# Mutating a minibinder against a nuclear transport factor 2 family protein

The target is a nuclear transport factor 2 family protein from Bacteroidota.

Target sequence: MKTVSTTIALLFFILAIPAQEMEYDKSMITTAIENYFYGYIERDSDKLHKAFDTENGAMKLLNKNETGKEQVNNIKFKELVERWGSREKMSASDLDKCKLDIQNIDIVDSKIASARIRMQLVKTSYIDILSLQKIDGRWKIVNKIFVEEFKQ

Starting binder sequence: MSKELQARLAKLDPAVAEELRRIFSAFAEQVKEKRGGVPSPSDDLIVDIIQQAALDRFIEKRAAGATVEEAYAAAREVLRKYGKNNFGL

Backbone model:
């Protein structure tokens, strides 16, 4: 009786460890994404540096060349966080019109993740697909692709 | 205007650099007006890519012996084509 109860208790502990790690990782990824969002709208370079892997990460930016052919530009986060952080501050009224919606977080092996987020920025919304990686125990955004949502 | 673009312009003759800044600023204002003046996370990045390509064309034409006025016209044509393709200008 005691041996069976001890075995069941140990089995619950073994099964609970991966779930607890998942919730911890999800919380840390949420924090990184919130640092991105608030860093962007507040022009806060420190939050942006906490969110992004500025050493190796990048945004892939699609544009068209002279002939209308699509090109992908790799915008290093090191440069991007500087440009975003140096922008003119938003008014309090405009800040109140900004919202973050984290729509999905997928985590693999407590090592890599993807997230889909929506950012409403005053009158315009953006959908990001983010890649994240745990680097030295901290979750960082390592890649960003996005689209603008057109609403009226 | 990006730090990189500003540094590239600073290496040119001052009168040429001033005219190119005017041309590039006018383009950036066209994009802002077309986009309704709403701040975008990325419009200025695309504008920078286009302005860099226009400067590349200016330099290429000058190196090939074009007059400064011919090189300005070539840079404006790059801005026009990219602006049309990326922003519907």
């Amino acid at each position: 009786m005691k041996t069976v109860s001890t075995t069941i208790a140990l089995l619950f502990f073994i099964l609970a460890i991966p779930a607890q790690e998942m919730e911890y990782d999800k919380s840390m990824i949420t924090t990184a994404i919130e640092n991105y969002f608030y860093g962007y709208i507040e022009r806060d370079s420190d939050k942006l540096h906490k969110a992004f892997d500025t050493e190796n990460g990048a945004m892939k930016l699609l544009n068209k060349n002279e002939t209308g052919k699509e090109q992908v530009n790799n915008i290093k986060f090191k440069e991007l966080v500087e440009r975003w952080g140096s922008r003119e501050k938003m008014s309090a009224s405009d800040l109140d019109k900004c919202k973050l919606d984290i729509q999905n977080i997928d985590i693999v092996d407590s090592k890599i993740a993807s997230a889909r987020i929506r950012m409403q920025l005053v009158k315009t919304s953006y959908i990001d697909i983010l890649s994240l990686q745990k680097i030295d125990g901290r979750w960082k955004i390592v890649n960003k692709i996005f689209v603008e949502e057109f609403k009226q | 205007m990006s730090k990189e673009l500003q540094a590239r312009l600073a290496k040119l003759d001052p009168a040429v650099a001033e005219e190119l800044r005017r041309i590039f600023s006018a383009f950036a204002e066209q994009v802002k007006e077309k986009r309704g003046g709403v701040p975008s996370p990325s419009d200025d990045l695309i504008v920078d890519i286009i302005q860099q390509a226009a400067l590349d064309r200016f330099i290429e034409k000058r190196a090939a012996g074009a007059t400064v006025e011919e090189a300005y016209a070539a840079a404006r044509e790059v801005l026009r084509k990219y602006g049309k393709n990326n922003f519907g200008l």

Every structure and outcome below is a model's prediction, plausible but untested by experiment.

## P41L

Q: Binder P41 sits in a loop, packing against target Y40, L121 and Y126 while its backbone hydrogen-bonds to W84 and R87. What does leucine do here?

A: Predicted binding is about the same, so the starting design remains the template for further mutations. Leucine keeps those contacts, adding packing on target W84 and a backbone hydrogen bond to Y126. Either nonpolar side chain seems to suit this aromatic patch.

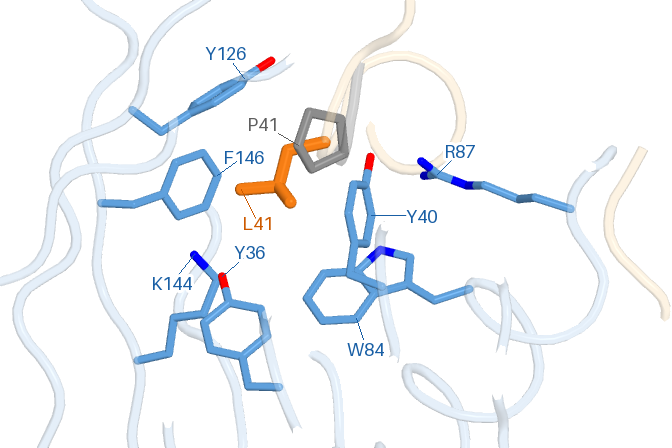
P41L near target Y40, W84, R87 and Y126, with the old side chain in gray, the new one in orange and target residues in blue. Only one of the repeated predictions is pictured each time, with dashes for its possible hydrogen bonds; only those that persist from model to model count as bonds in the text.

## V78L

Q: Binder V78, in helix 4, only grazes target E66. How does the longer leucine fare?

A: The model sees no real change, and the template stays. Leucine is just as marginal a neighbor to E66, probably too peripheral to matter.

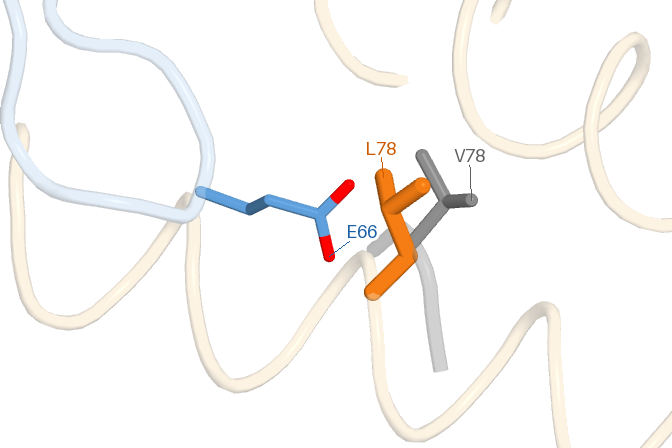
V78L beside target E66.

## Y82H

Q: Also in helix 4, binder Y82 rests against target N65 and E66. What happens with histidine?

A: Computed binding holds level, and tyrosine is retained. Histidine packs on the same residues, suggesting that a smaller ring can do the same job.

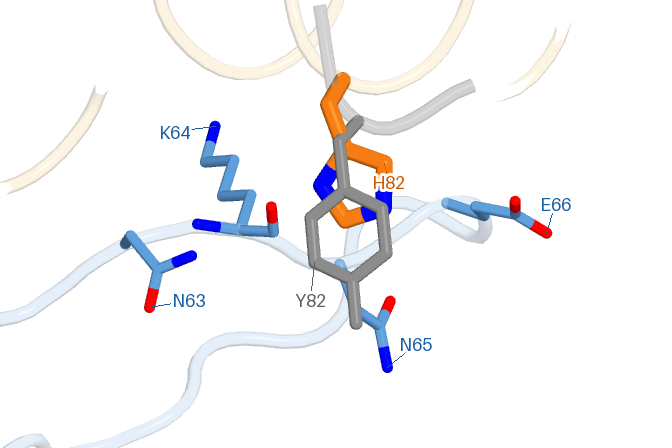
Y82H with target N63, K64, N65 and E66.

## I49F

Q: Binder I49, in helix 3, packs against N73 on a target strand. What is the effect of phenylalanine?

A: Predicted binding is weaker, and the variant is dropped. Despite its size, the ring only brushes target N63 and N73. Binder S42 trades target F146 for L61, and binder D44 loses its salt bridge to target R83. The rigid ring may fit poorly where isoleucine sat, unsettling nearby contacts.

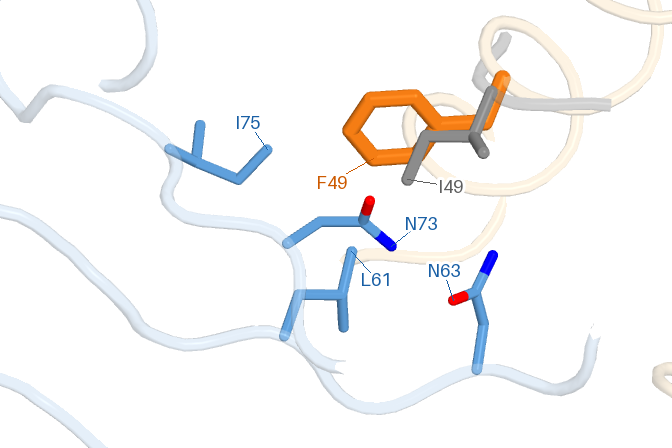
I49F with target L61, N63, N73 and I75.

## K3Y

Q: Binder K3, in helix 1, makes only glancing contact with target E82. Does tyrosine change anything?

A: Expected binding hardly moves, so the template stands. Tyrosine finds no lasting partner on the target, and the lysine apparently contributed little.

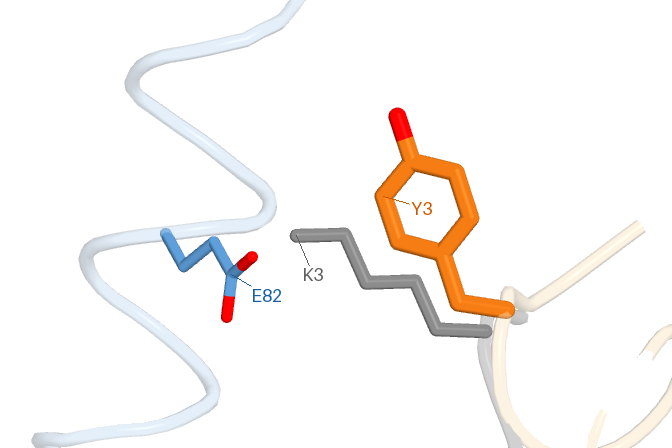
K3Y near target E82.

## S40I

Q: Binder loop residue S40 hydrogen-bonds through its backbone to target R87. What follows from swapping in isoleucine?

A: The model predicts weaker binding, and serine stays. Isoleucine has no stable target contact. Next door, binder P41 loses its packing on target Y40 and its backbone bonds to W84 and R87, though some new contacts form nearby. A bulky, branched side chain probably disturbs how the loop sits.

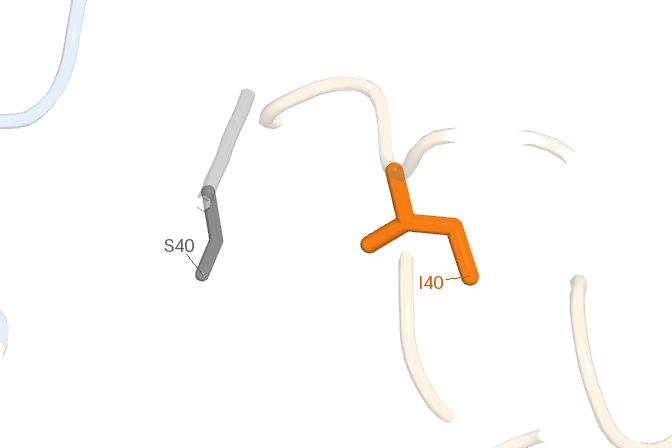
S40I, with the old binder overlaid on the new pose and no target residue near enough to show.

## S2W

Q: Binder S2, in the N-terminal loop, lightly touches target R83. How does tryptophan compare?

A: Predicted binding is essentially unchanged, and the mutation is not kept. Tryptophan hydrogen-bonds to target E79 and lies against E79, E82 and R83. The added contacts bring no clear benefit, perhaps because a chain end is mobile and exposed.

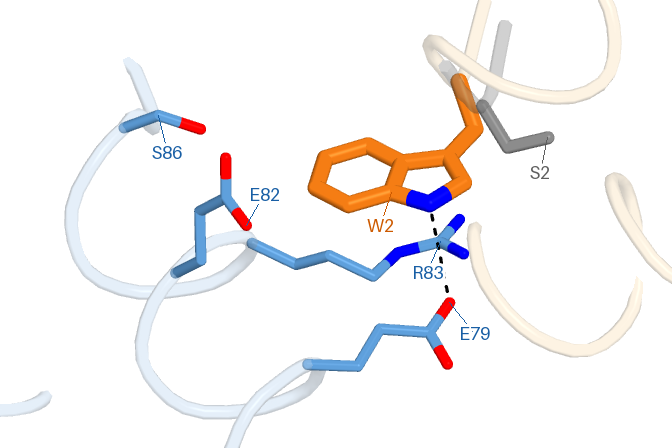
S2W with target E79, E82, R83 and S86.

## K3R

Q: Binder K3 sits just within reach of target E82. What does arginine make of that position?

A: Again the modelled binding is level, leaving the template as it is. Arginine does form a salt bridge with E82, but exposed charge pairs often gain little over their interactions with water. Together with K3Y, this suggests that position 3 has little influence.

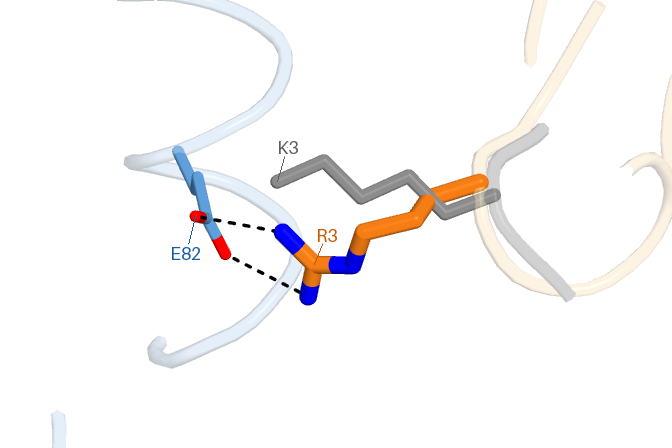
K3R beside target E82.

## P39D

Q: Binder P39 lies in the same loop as S40 and P41, with no persistent target contact. What happens when it becomes aspartate?

A: Predicted binding is stronger, and this variant becomes the template. D39 forms a salt bridge with target R43, hydrogen-bonds to Y40, and packs against Y40, M90 and V122. Its backbone also bonds to that of V122. Nearby, binder G36 gains a backbone bond to target K123, and binder V38 settles against K123 and T124.

The acid complements R43, and replacing proline frees a backbone NH and loosens the local geometry. Charge and backbone may both help seat the loop.

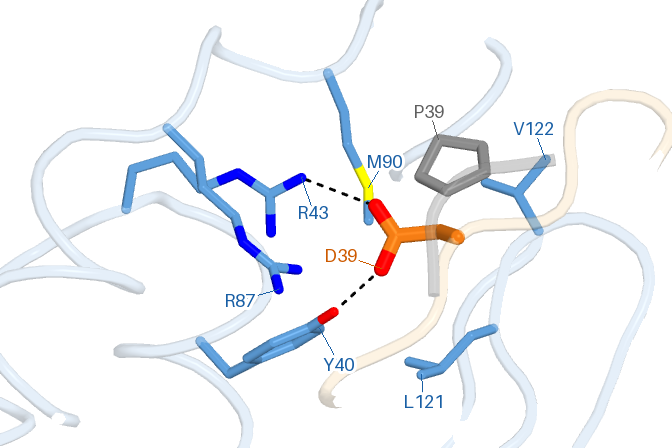
P39D with target Y40, R43, R87, M90, L121 and V122.

## Y82R

Q: In the P39D template, binder Y82 packs against target K64, N65 and E66. How does arginine fare?

A: Computed binding comes out stronger, making P39D/Y82R the template. Arginine packs on N65 and E66 but no longer on K64, so the contacts alone do not explain the gain. Its positive charge may suit the acidic E66, which would fit the lack of change with mostly uncharged histidine, but no salt bridge appears.

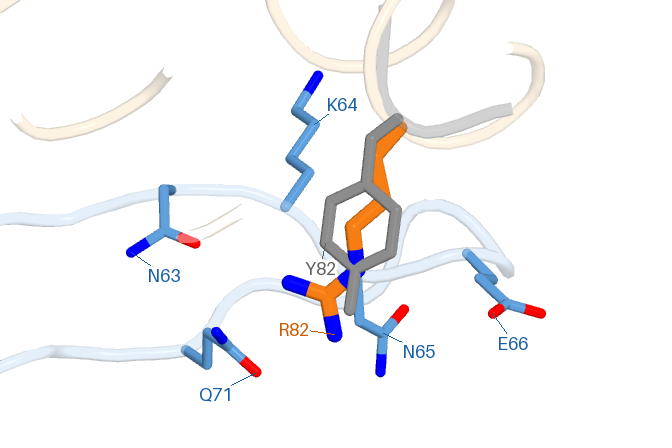
Y82R with target N63, K64, N65, E66 and Q71.

## P41L revisited

Q: Binder P41 now packs on target Y40, W84, L121 and Y126, with backbone bonds to W84 and R87. What does leucine do in this setting?

A: As before, predicted binding is comparable, and proline stays. Leucine preserves the contacts and adds a backbone bond to target Y126. The patch seems equally content with either residue.

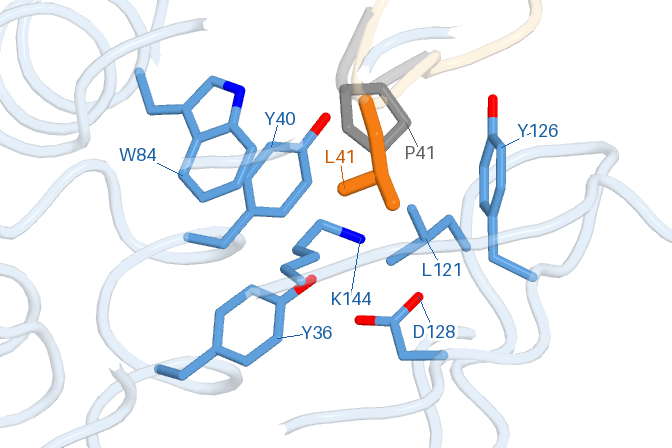
P41L with target Y40, W84, L121, Y126 and K144.

## G36D

Q: Binder G36, in the loop, hydrogen-bonds through its backbone to target K123. What is the effect of aspartate?

A: The prediction shows no appreciable difference, so glycine remains. Aspartate keeps the backbone bond but forms no salt bridge with the lysine. The contact here appears to depend on the main chain alone.

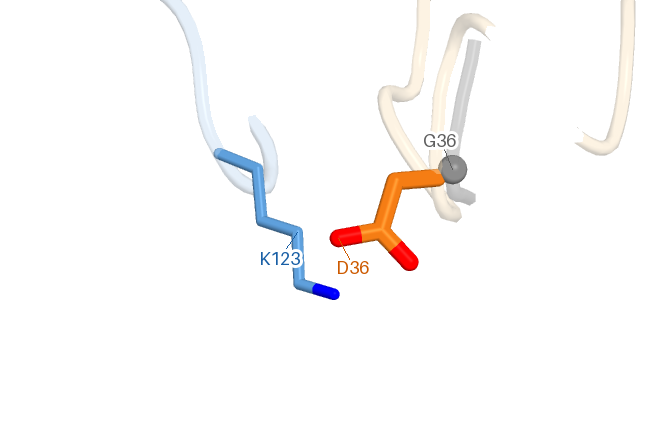
G36D beside target K123.

## S40L

Q: In the current template, binder S40 hydrogen-bonds to target Y126, while its backbone bonds to Y40 and R87. How does leucine compare?

A: Modelled binding weakens, and the variant is set aside. Leucine merely skims target R87, T124, Y126 and E148. Binder S42 picks up Y126, but binder G36, V38 and D39 lose contacts with target K123, T124 and Y40, respectively. Since isoleucine also fared worse, this position probably needs a small, polar side chain.

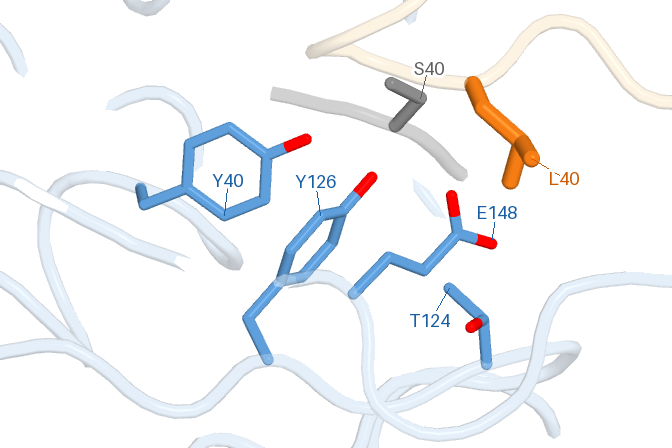
S40L with target Y40, T124, Y126 and E148.

## D39R

Q: Binder D39 pairs with target R43 and contacts Y40, M90 and V122. What does reversing its charge with arginine do?

A: Binding is predicted to be weaker, so aspartate is kept. Arginine makes no lasting target contact, and binder G36, V38 and S40 lose contacts with target K123, T124 and Y40. Repulsion from target R43 and R87 is a likely cause. Arginine also has a backbone NH, so simply removing proline seems insufficient to explain the benefit of aspartate.

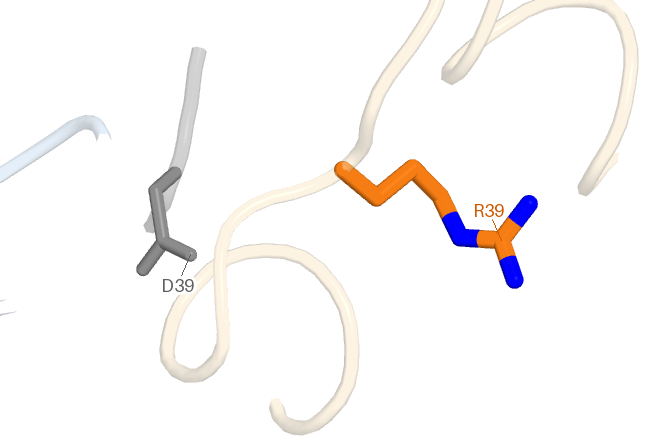
D39R, with the old binder overlaid on the new pose and no target residue near enough to show.

## D48S

Q: Binder D48, in helix 3, forms a salt bridge with target R83. What happens with serine?

A: Expected binding stays about level, and the template is unchanged. Serine loses the bridge and only just reaches R83. Elsewhere, binder L45 loses its packing on target L61, while binder R82 gains a hydrogen bond to the backbone of target K64. The bridge may be dispensable, or these shifts may offset one another.

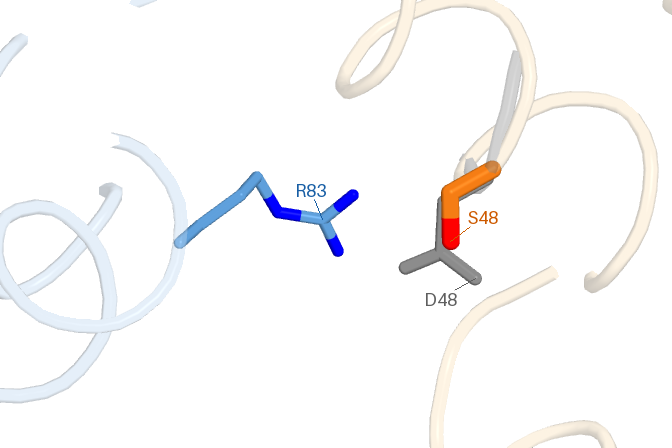
D48S beside target R83.

## What this target wants from a binder

The best design is P39D/Y82R. Its predicted binding is far stronger than that of the starting design, and the model is confident in its interface.

Final binder sequence: MSKELQARLAKLDPAVAEELRRIFSAFAEQVKEKRGGVDSPSDDLIVDIIQQAALDRFIEKRAAGATVEEAYAAAREVLRKRGKNNFGL

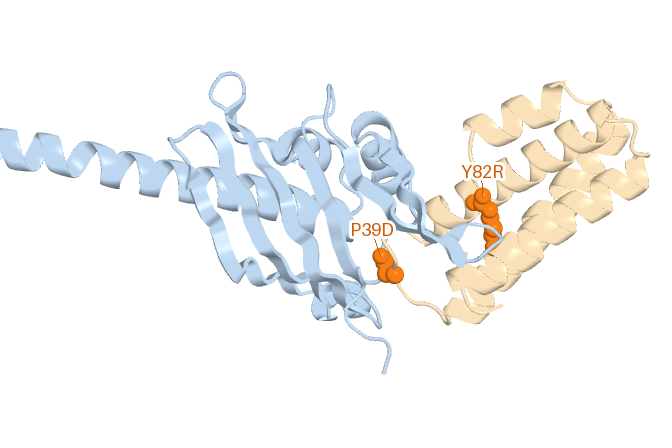
The final complex, with the target in pale blue, the binder in pale orange and the mutated side chains as orange spheres.

The predictions favor a closely seated binder loop around positions 39 to 41. They call for aspartate at 39, facing target R43, and a small polar residue such as serine at 40. At 41, proline or leucine suits the patch formed by target Y40, W84, L121 and Y126.

In helix 3, isoleucine is preferred to phenylalanine at binder position 49. Binder L45 packs on target L61, I75, L80 and R83, and binder I46 on target L61 and N63. In helix 4, the model favors arginine at 82, beside target N65 and E66, while binder N85 and N86 hydrogen-bond to the target backbone from K64 to E66. Binder R35, D44 and R57 form salt bridges with target E148, R87 and E66, respectively. Of these helix and salt-bridge positions, only 49 and 82 were varied, so the importance of the others is inferred from their contacts.

The substitutions to avoid, by these predictions, are a positive charge at binder position 39, bulky hydrophobic residues at 40 and a large ring at 49. Changes tried at 2, 3, 36, 48 and 78 make little difference, even when they add or remove a salt bridge.